The target is shikimate kinase from the Bacteroidota/Chlorobiota group.

Target sequence: MVERQNKIYLTGFMGSGKSTLAPLLANVLGYTVLDLDAEIERLNNMTISEMFRIHGESYFREKEHTILLQTKQEENIIVALGGGTITIGDNLDIIKSSGLLVYLKTTPEVILRRVKRKETRPMLHDEKGIVLTDDALRERIRALLAKREPFYSQADITIEVGDVAIAFTVDRIIKSIRKHIDE

Starting minibinder sequence: MSEKIEALAREFFDLAKGFGQEKPSSETLLDIKEVGKEMGFSDEELKELYELTDEFFIEEEEKRQ

The predicted pose of the binder on its target:
Amino acid sequence: MVERQNKIYLTGFMGSGKSTLAPLLANVLGYTVLDLDAEIERLNNMTISEMFRIHGESYFREKEHTILLQTKQEENIIVALGGGTITIGDNLDIIKSSGLLVYLKTTPEVILRRVKRKETRPMLHDEKGIVLTDDALRERIRALLAKREPFYSQADITIEVGDVAIAFTVDRIIKSIRKHIDE
Amino acid sequence: MSEKIEALAREFFDLAKGFGQEKPSSETLLDIKEVGKEMGFSDEELKELYELTDEFFIEEEEKRQ
Repeated sequence: MVERQNKIYLTGFMGSGKSTLAPLLANVLGYTVLDLDAEIERLNNMTISEMFRIHGESYFREKEHTILLQTKQEENIIVALGGGTITIGDNLDIIKSSGLLVYLKTTPEVILRRVKRKETRPMLHDEKGIVLTDDALRERIRALLAKREPFYSQADITIEVGDVAIAFTVDRIIKSIRKHIDE
Repeated sequence: MSEKIEALAREFFDLAKGFGQEKPSSETLLDIKEVGKEMGFSDEELKELYELTDEFFIEEEEKRQ
């Protein structure tokens, strides 16, 4: 019998650390890892961008839904979800009936600070382009988060993530998962 | 309109790259679509936006070589 708590689904906004945290959690728990976006690309031998361009978003969403349903038959797995996965169709219901949904919660301020630390952003001399200010970027992030918050808030476990050492975040998640199981 | 498309593609590229993404994720593409639709982009303009966002990632990868 497959118990709900031996499948862990990670959700959260870009920059929440899903892809970094999933392998670390899996190592501690003795679980395997499935990165949903990567698995969809692998099985279809196509990037997600190519799927959107060539076949349209609905094609990608069908592939996503199929693989998500297949995770119900897995054991001892960490699934790193795409940021929008839980907002699509009945995906949230599938996930919550299959395992524990963990929301890695961040704030627009933390996201912005992490983006600014990376000096990979091109600085535009604005001859004809739009220059994105910190305030405009912060508001964009806030708006995107607000659209998703009604779905994120339905997670079984919410962990606030920030600028702490990743080992502390891993420990908090593991303790919360174990506490949830022991209820 | 193509100026708006380029600016938006650069915005989402900068955001995604700032978090270490090497290519657009499903989240980035969804966000691009939602914002593009709010700005009144046609399906053809959205396709151009996806393509241009991909091009920015390809160009960045080539610089690393």

All structures and effects on binding described here are computed, and none has been tested by experiment.

## Variant 1: positions 16 and 54

Changing the binder from A to E at position 16 and D to E at position 54 reduces predicted binding. On helix 1, E16 rests more fully against the target's M14 than alanine does. On helix 3, E54 keeps aspartate's hydrogen bond to target S49 and salt bridge to target R53. Binder D14 loses contact with target R121, but the contacts offer no clear explanation. The starting design remains the parent sequence, which is replaced only when a variant improves on it.

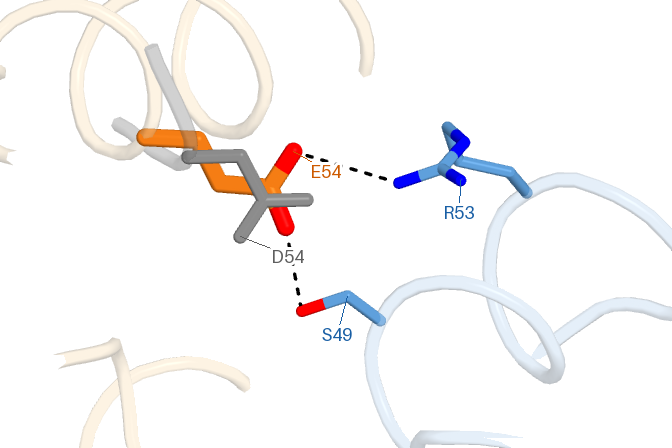
D to E at position 54 beside target S49 and R53, with the old side chain gray, the new one orange and target residues blue. Here and below, any dashes link polar atoms that lie close in one sampled model; some don't hold up in repeat predictions, and the text doesn't count them.

## Variant 2: positions 23 and 33

K to S at position 23 with K to E at position 33 is predicted to be damaging. Each lysine pairs with a target glutamate: K23, in a loop, with E41, and K33, on helix 2, with E57. Both salt bridges disappear, and the new E33 puts a negative charge near target E57, probably adding repulsion.

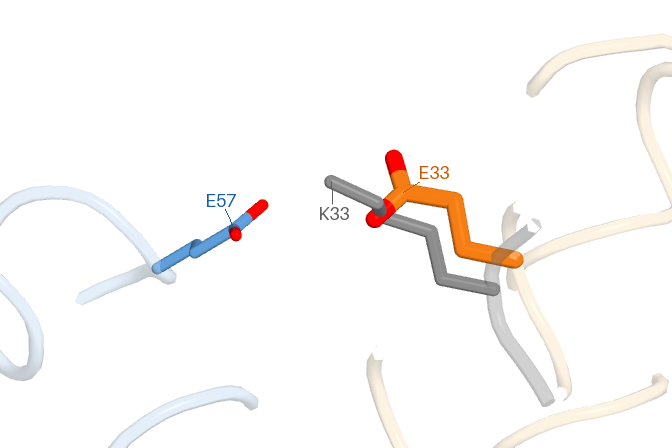
K to E at position 33, next to target E57.

## Variant 3: positions 15 and 27

L to V at position 15 and E to I at position 27 give a poorer predicted binder. On helix 2, E27 lies against target F13, M14 and G83, hydrogen-bonds to the M14 backbone and forms a salt bridge with R148. Isoleucine keeps some packing but neither polar interaction, although binder E34 picks up R148. On helix 1, the shorter valine only grazes leucine's target partners, M14 and V115, so either substitution could be responsible.

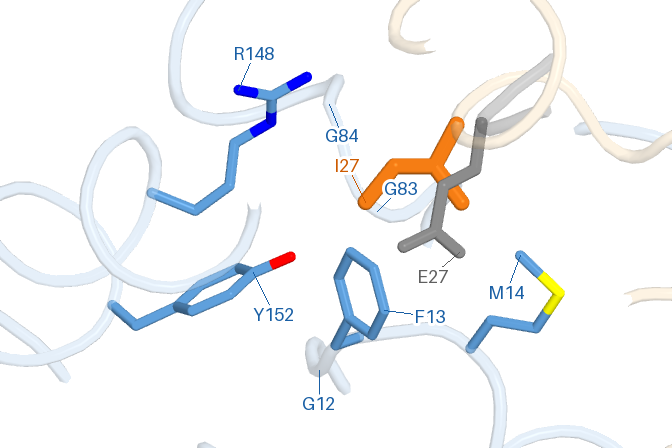
E to I at position 27, among target F13, M14, G83 and R148.

## Variant 4: positions 27 and 51

With E to K at position 27 and E to Y at position 51, the design is much less likely to bind, by the model. It cannot be placed reliably on the target. In the parent sequence, E27 pairs with target R148 and E51, on helix 3, touches target R53. A lysine facing R148 is a plausible source of trouble.

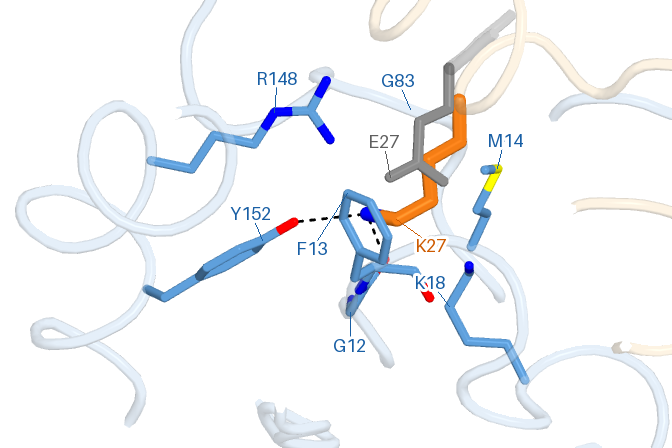
E to K at position 27, with target F13, M14, K18 and R148.

## Variant 5: positions 19 and 23

F to N at position 19 with K to S at position 23 is predicted to be advantageous. On helix 1, the small, polar N19 keeps phenylalanine's contacts with target M14 and G15 but gives up I111, R114 and V115. S23 loses the salt bridge to target E41, while binder P24 gains contact with target S49.

These changes are mostly losses and do not readily explain the improvement. Both substitutions enter the parent sequence.

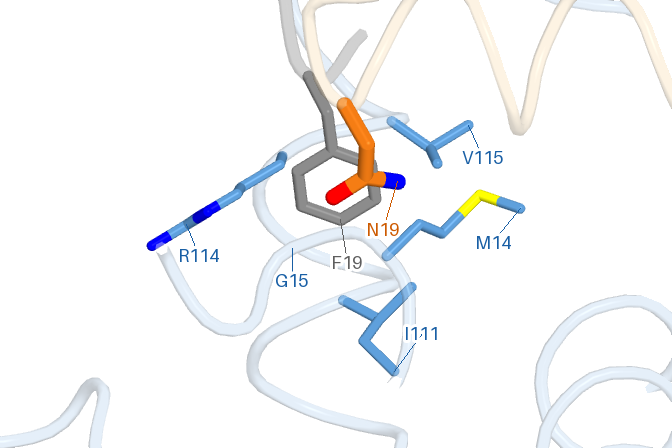
F to N at position 19, beside target M14, G15, I111, R114 and V115.

## Variant 6: positions 13 and 51

Predicted binding is sharply reduced by F to K at position 13 and E to G at position 51, and no dependable bound arrangement emerges. F13, on helix 1, has no consistent target contact, and E51 only brushes target R53. The cause may lie within the binder: phenylalanine could support its fold, and glycine tends to destabilize helices.

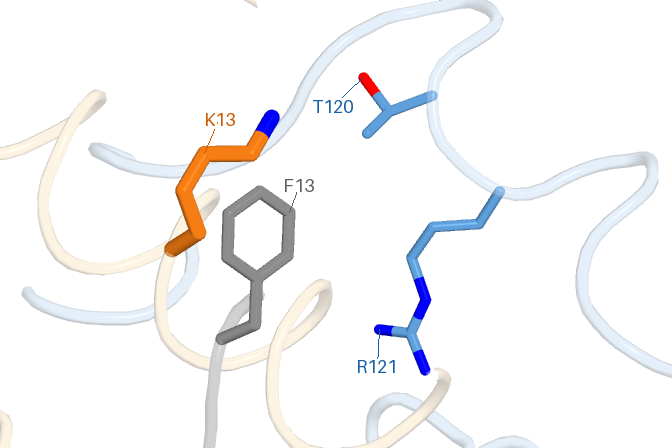
F to K at position 13, with target T120 and R121.

## Variant 7: positions 7 and 18

The modelled interface deteriorates with A to R at position 7 and G to D at position 18. Both helix 1 positions start with only glancing contacts. R7 now forms a salt bridge with target D126, and D18 presses against target V115. However, binder L15 loses its packing against target I141, as does E27 against target R148, suggesting that the larger side chains disturb the fit elsewhere.

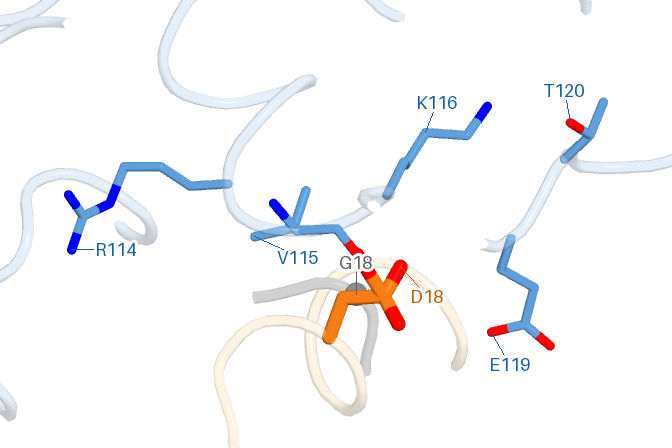
G to D at position 18, near target R114 and V115.

## Variant 8: positions 14 and 60

D to N at position 14 and E to D at position 60 leave predicted binding essentially unchanged. On helix 1, N14 exchanges a faint contact with target V115 for packing against M123. On helix 3, D60 pairs with target R121, whereas E60 has no regular partner. New contacts need not bring a net gain, and neither substitution is kept.

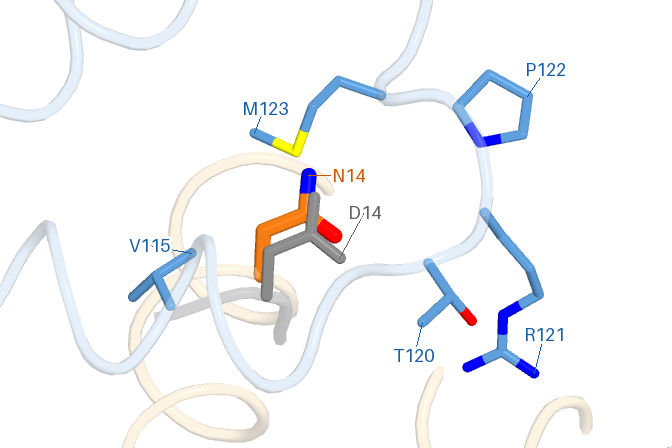
D to N at position 14, with target V115, R121 and M123.

## Variant 9: positions 19 and 31

N to T at position 19 and D to F at position 31 produce a better predicted binder. On helix 2, D31 touches target L144 and pairs with R148. Phenylalanine trades that salt bridge for broad packing against target F13, L137, R140, I141 and L144. The binder shifts, and its S26 gains a hydrogen bond to the backbone of target G83.

T19 keeps the contacts with target M14 and G15, so an aromatic ring covering a largely hydrophobic patch is the likelier explanation, though it is not tested alone. Both substitutions are carried forward.

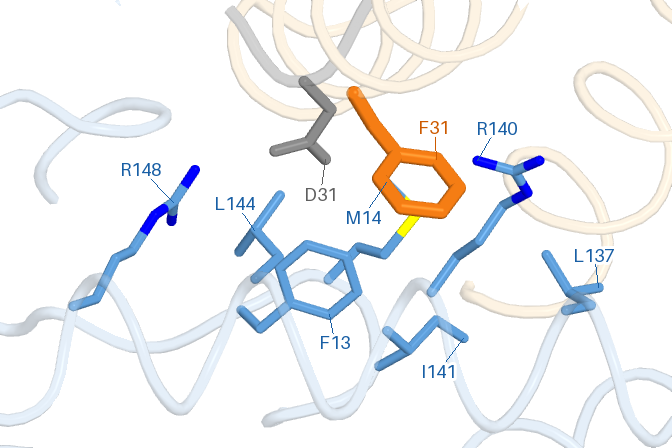
D to F at position 31, among target F13, L137, R140, I141, L144 and R148.

## Variant 10: positions 31 and 38

F to Y at position 31 plus E to L at position 38 is predicted to be damaging. Y31 touches target M14 and L144 but leaves the rest of phenylalanine's patch, perhaps because its hydroxyl is costly to bury. Farther along helix 2, leucine loses E38's salt bridge to target R140 and finds no lasting contact in return.

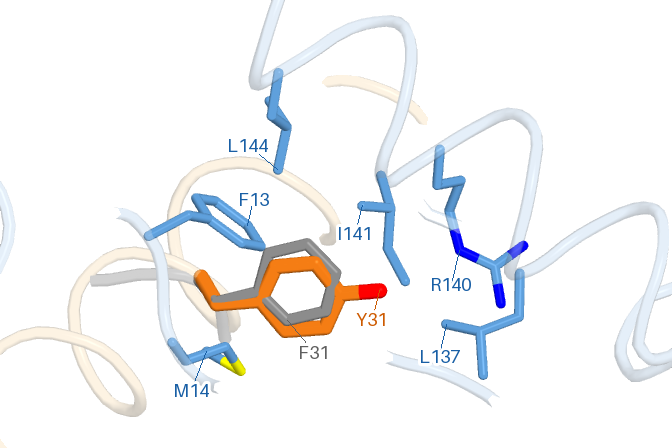
F to Y at position 31, with target F13, M14, L137, I141 and L144.

## Variant 11: positions 15 and 30

Combining L to V at position 15 with L to D at position 30 makes binding less likely, by the model. Valine contacts target V115 and L137 in place of M14. On helix 2, L30 sits loosely against the target, whereas D30 pairs with target R61 but also approaches target E57. Repulsion there, along with the cost of stripping water from a charge, may outweigh the new salt bridge.

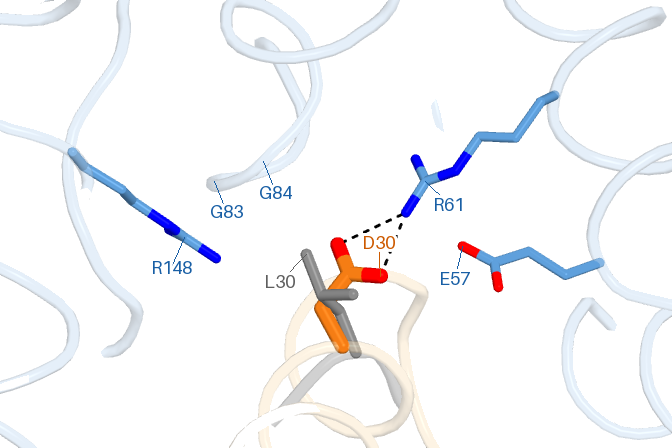
L to D at position 30, near target E57 and R61.

## Variant 12: positions 11 and 23

E to A at position 11 and S to E at position 23 are predicted to be tolerated, with little net change. On helix 1, alanine gives up a salt bridge to target R121 and a hydrogen bond to H125, and rests against L132 instead. E23 brings a like charge near target E41, where serine has no stable contact. These positions seem fairly forgiving, but the parent sequence stays as it is.

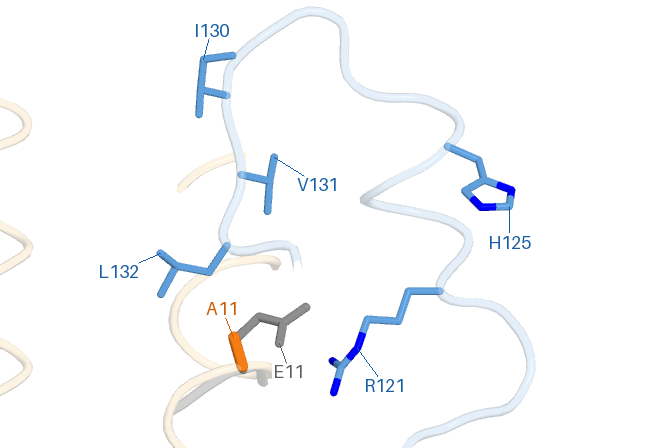
E to A at position 11, with target R121, H125 and L132.

## Variant 13: positions 15 and 35

Predicted binding is reduced by L to M at position 15 and V to E at position 35. Methionine reaches beyond target M14 to V115 and L137, and E35, on helix 2, adds a salt bridge to valine's contact with target R140. Yet binder E38 loses its own bridge to that arginine, and F31 loses contact with target R140 and I141. The new glutamate may simply displace useful interactions.

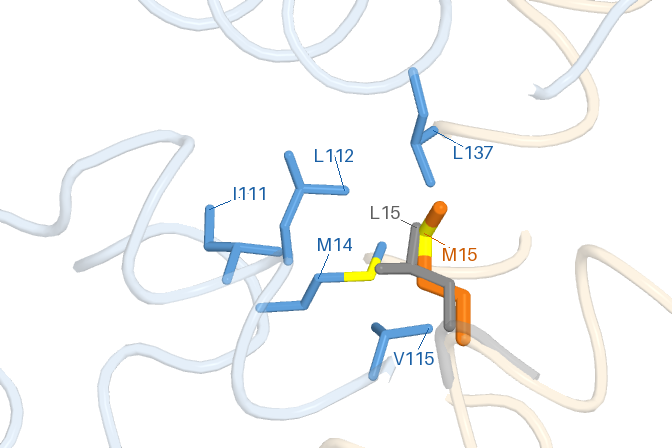
L to M at position 15, beside target M14, V115 and L137.

## Variant 14: positions 26 and 31

S to L at position 26 with F to I at position 31 yields a poorer predicted binder. On helix 2, the small S26 hydrogen-bonds to target D37 and the G83 backbone. Leucine replaces these bonds with packing against target F52, F60 and R61. Isoleucine, meanwhile, reaches only L144 of the target patch that phenylalanine covers. Both losses plausibly matter.

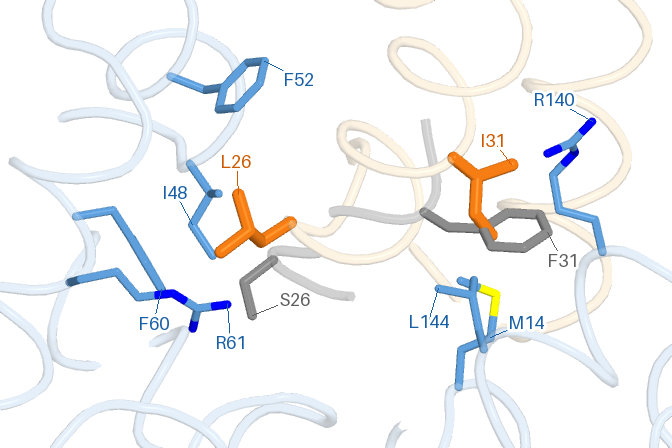
S to L at position 26 and F to I at position 31, with target F52, F60, R61 and L144.

## Variant 15: positions 27 and 50

E to R at position 27 with Y to M at position 50 is predicted to be severely damaging, and the model finds no convincing placement for the binder. Arginine would put a positive charge where E27 pairs with target R148, echoing the earlier lysine. Removing the helix 3 tyrosine that lies against target F52 and R53 may add to the cost.

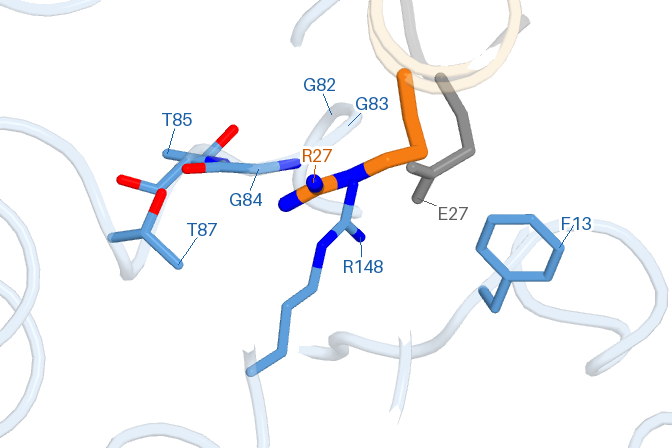
E to R at position 27, overlaid on the parent sequence's pose, with target F13, G83 and R148.

## Variant 16: positions 10 and 38

The modelled interface deteriorates greatly with R to N at position 10 and E to R at position 38. Position 10, on helix 1, has no persistent target contact before or after. Suspicion therefore falls on R38, which replaces a salt bridge to target R140 with a positive charge close to both R140 and K147.

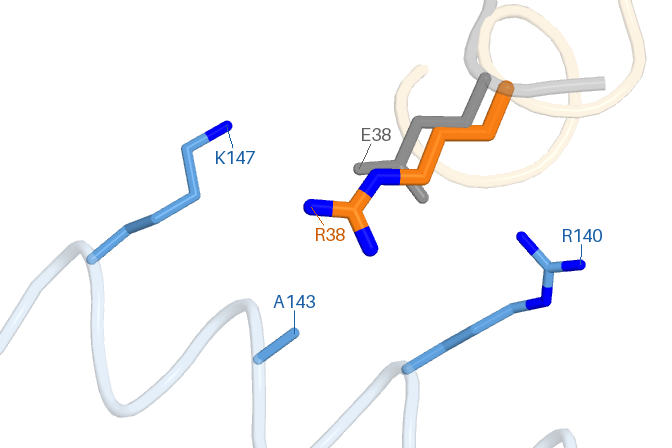
E to R at position 38, near target R140 and K147.

## Variant 17: positions 19 and 23

Predicted binding is improved by T to N at position 19 and S to K at position 23, both returns to earlier residues. Threonine touches target M14 and G15, while asparagine now lies against G15, I111 and R114 and hydrogen-bonds to the I111 backbone. K23 restores the salt bridge to target E41 that serine cannot make. Either polar interaction could contribute, and both substitutions join the parent sequence.

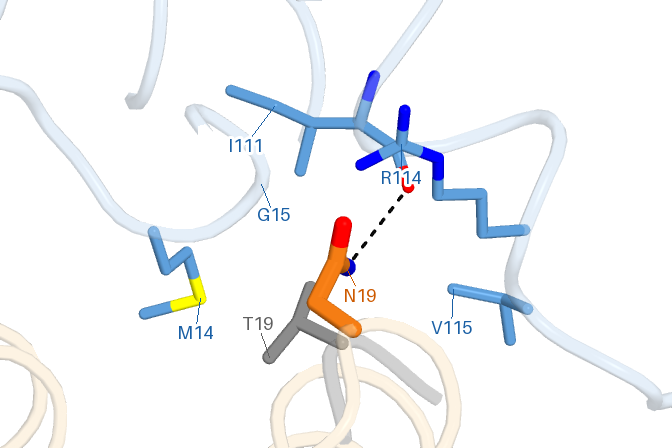
T to N at position 19, beside target M14, G15, I111 and R114.

## Variant 18: positions 14 and 27

D to I at position 14 and E to F at position 27 make a far poorer predicted binder. Isoleucine contacts target V115 instead of R117. F27 preserves the packing against target F13, M14 and G83 but has no charge to pair with R148, and binder F31 loses contact with target F13. As with the earlier isoleucine at position 27, packing alone appears unable to replace glutamate.

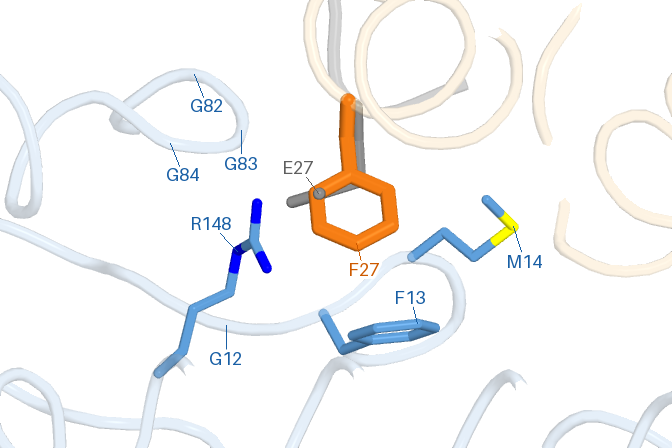
E to F at position 27, among target F13, M14, G83 and R148.

## What the predictions favor

The best design is variant 17: MSEKIEALAREFFDLAKGNGQEKPSSETLLFIKEVGKEMGFSDEELKELYELTDEFFIEEEEKRQ

It is a far better predicted binder than the starting design, with a confidently modelled interface, yet it differs only by F to N at position 19 and D to F at position 31.

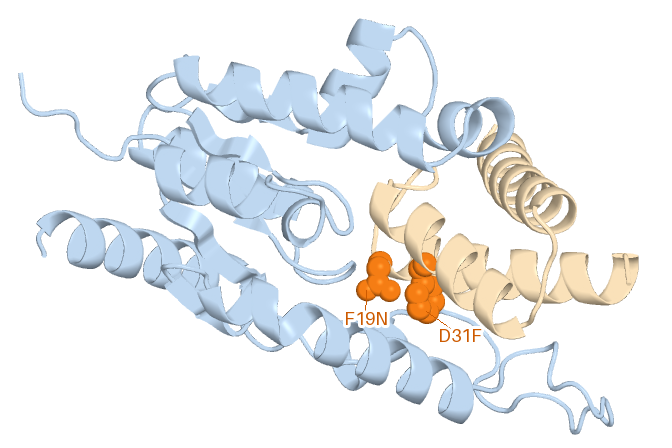
The final complex, with the target pale blue, the binder pale orange and side chains that differ from the start as orange spheres.

Because the substitutions come in pairs, preferences at single positions are inferences. The predictions favor an interface centered on binder helix 2, with a small hydrogen-bonding serine at position 26 for target D37 and G83, glutamate at 27 for target R148, and phenylalanine at 31 for the target's hydrophobic patch of F13, L137, I141 and L144.

Around that center they favor complementary charges, with binder K33 facing target E57, E38 facing target R140 and, less decisively, K23 facing target E41. On helix 1, they support leucine at position 15 against target M14 and an asparagine at 19 that can reach the target backbone.

The changes to avoid are positive or hydrophobic residues at binder position 27, charge reversals at 33 and 38, bulk at 26, and added negative charges at 30 and 35, whose salt bridges come with costs nearby. Residues with little target contact, such as binder F13, also deserve care, since they may hold the fold together.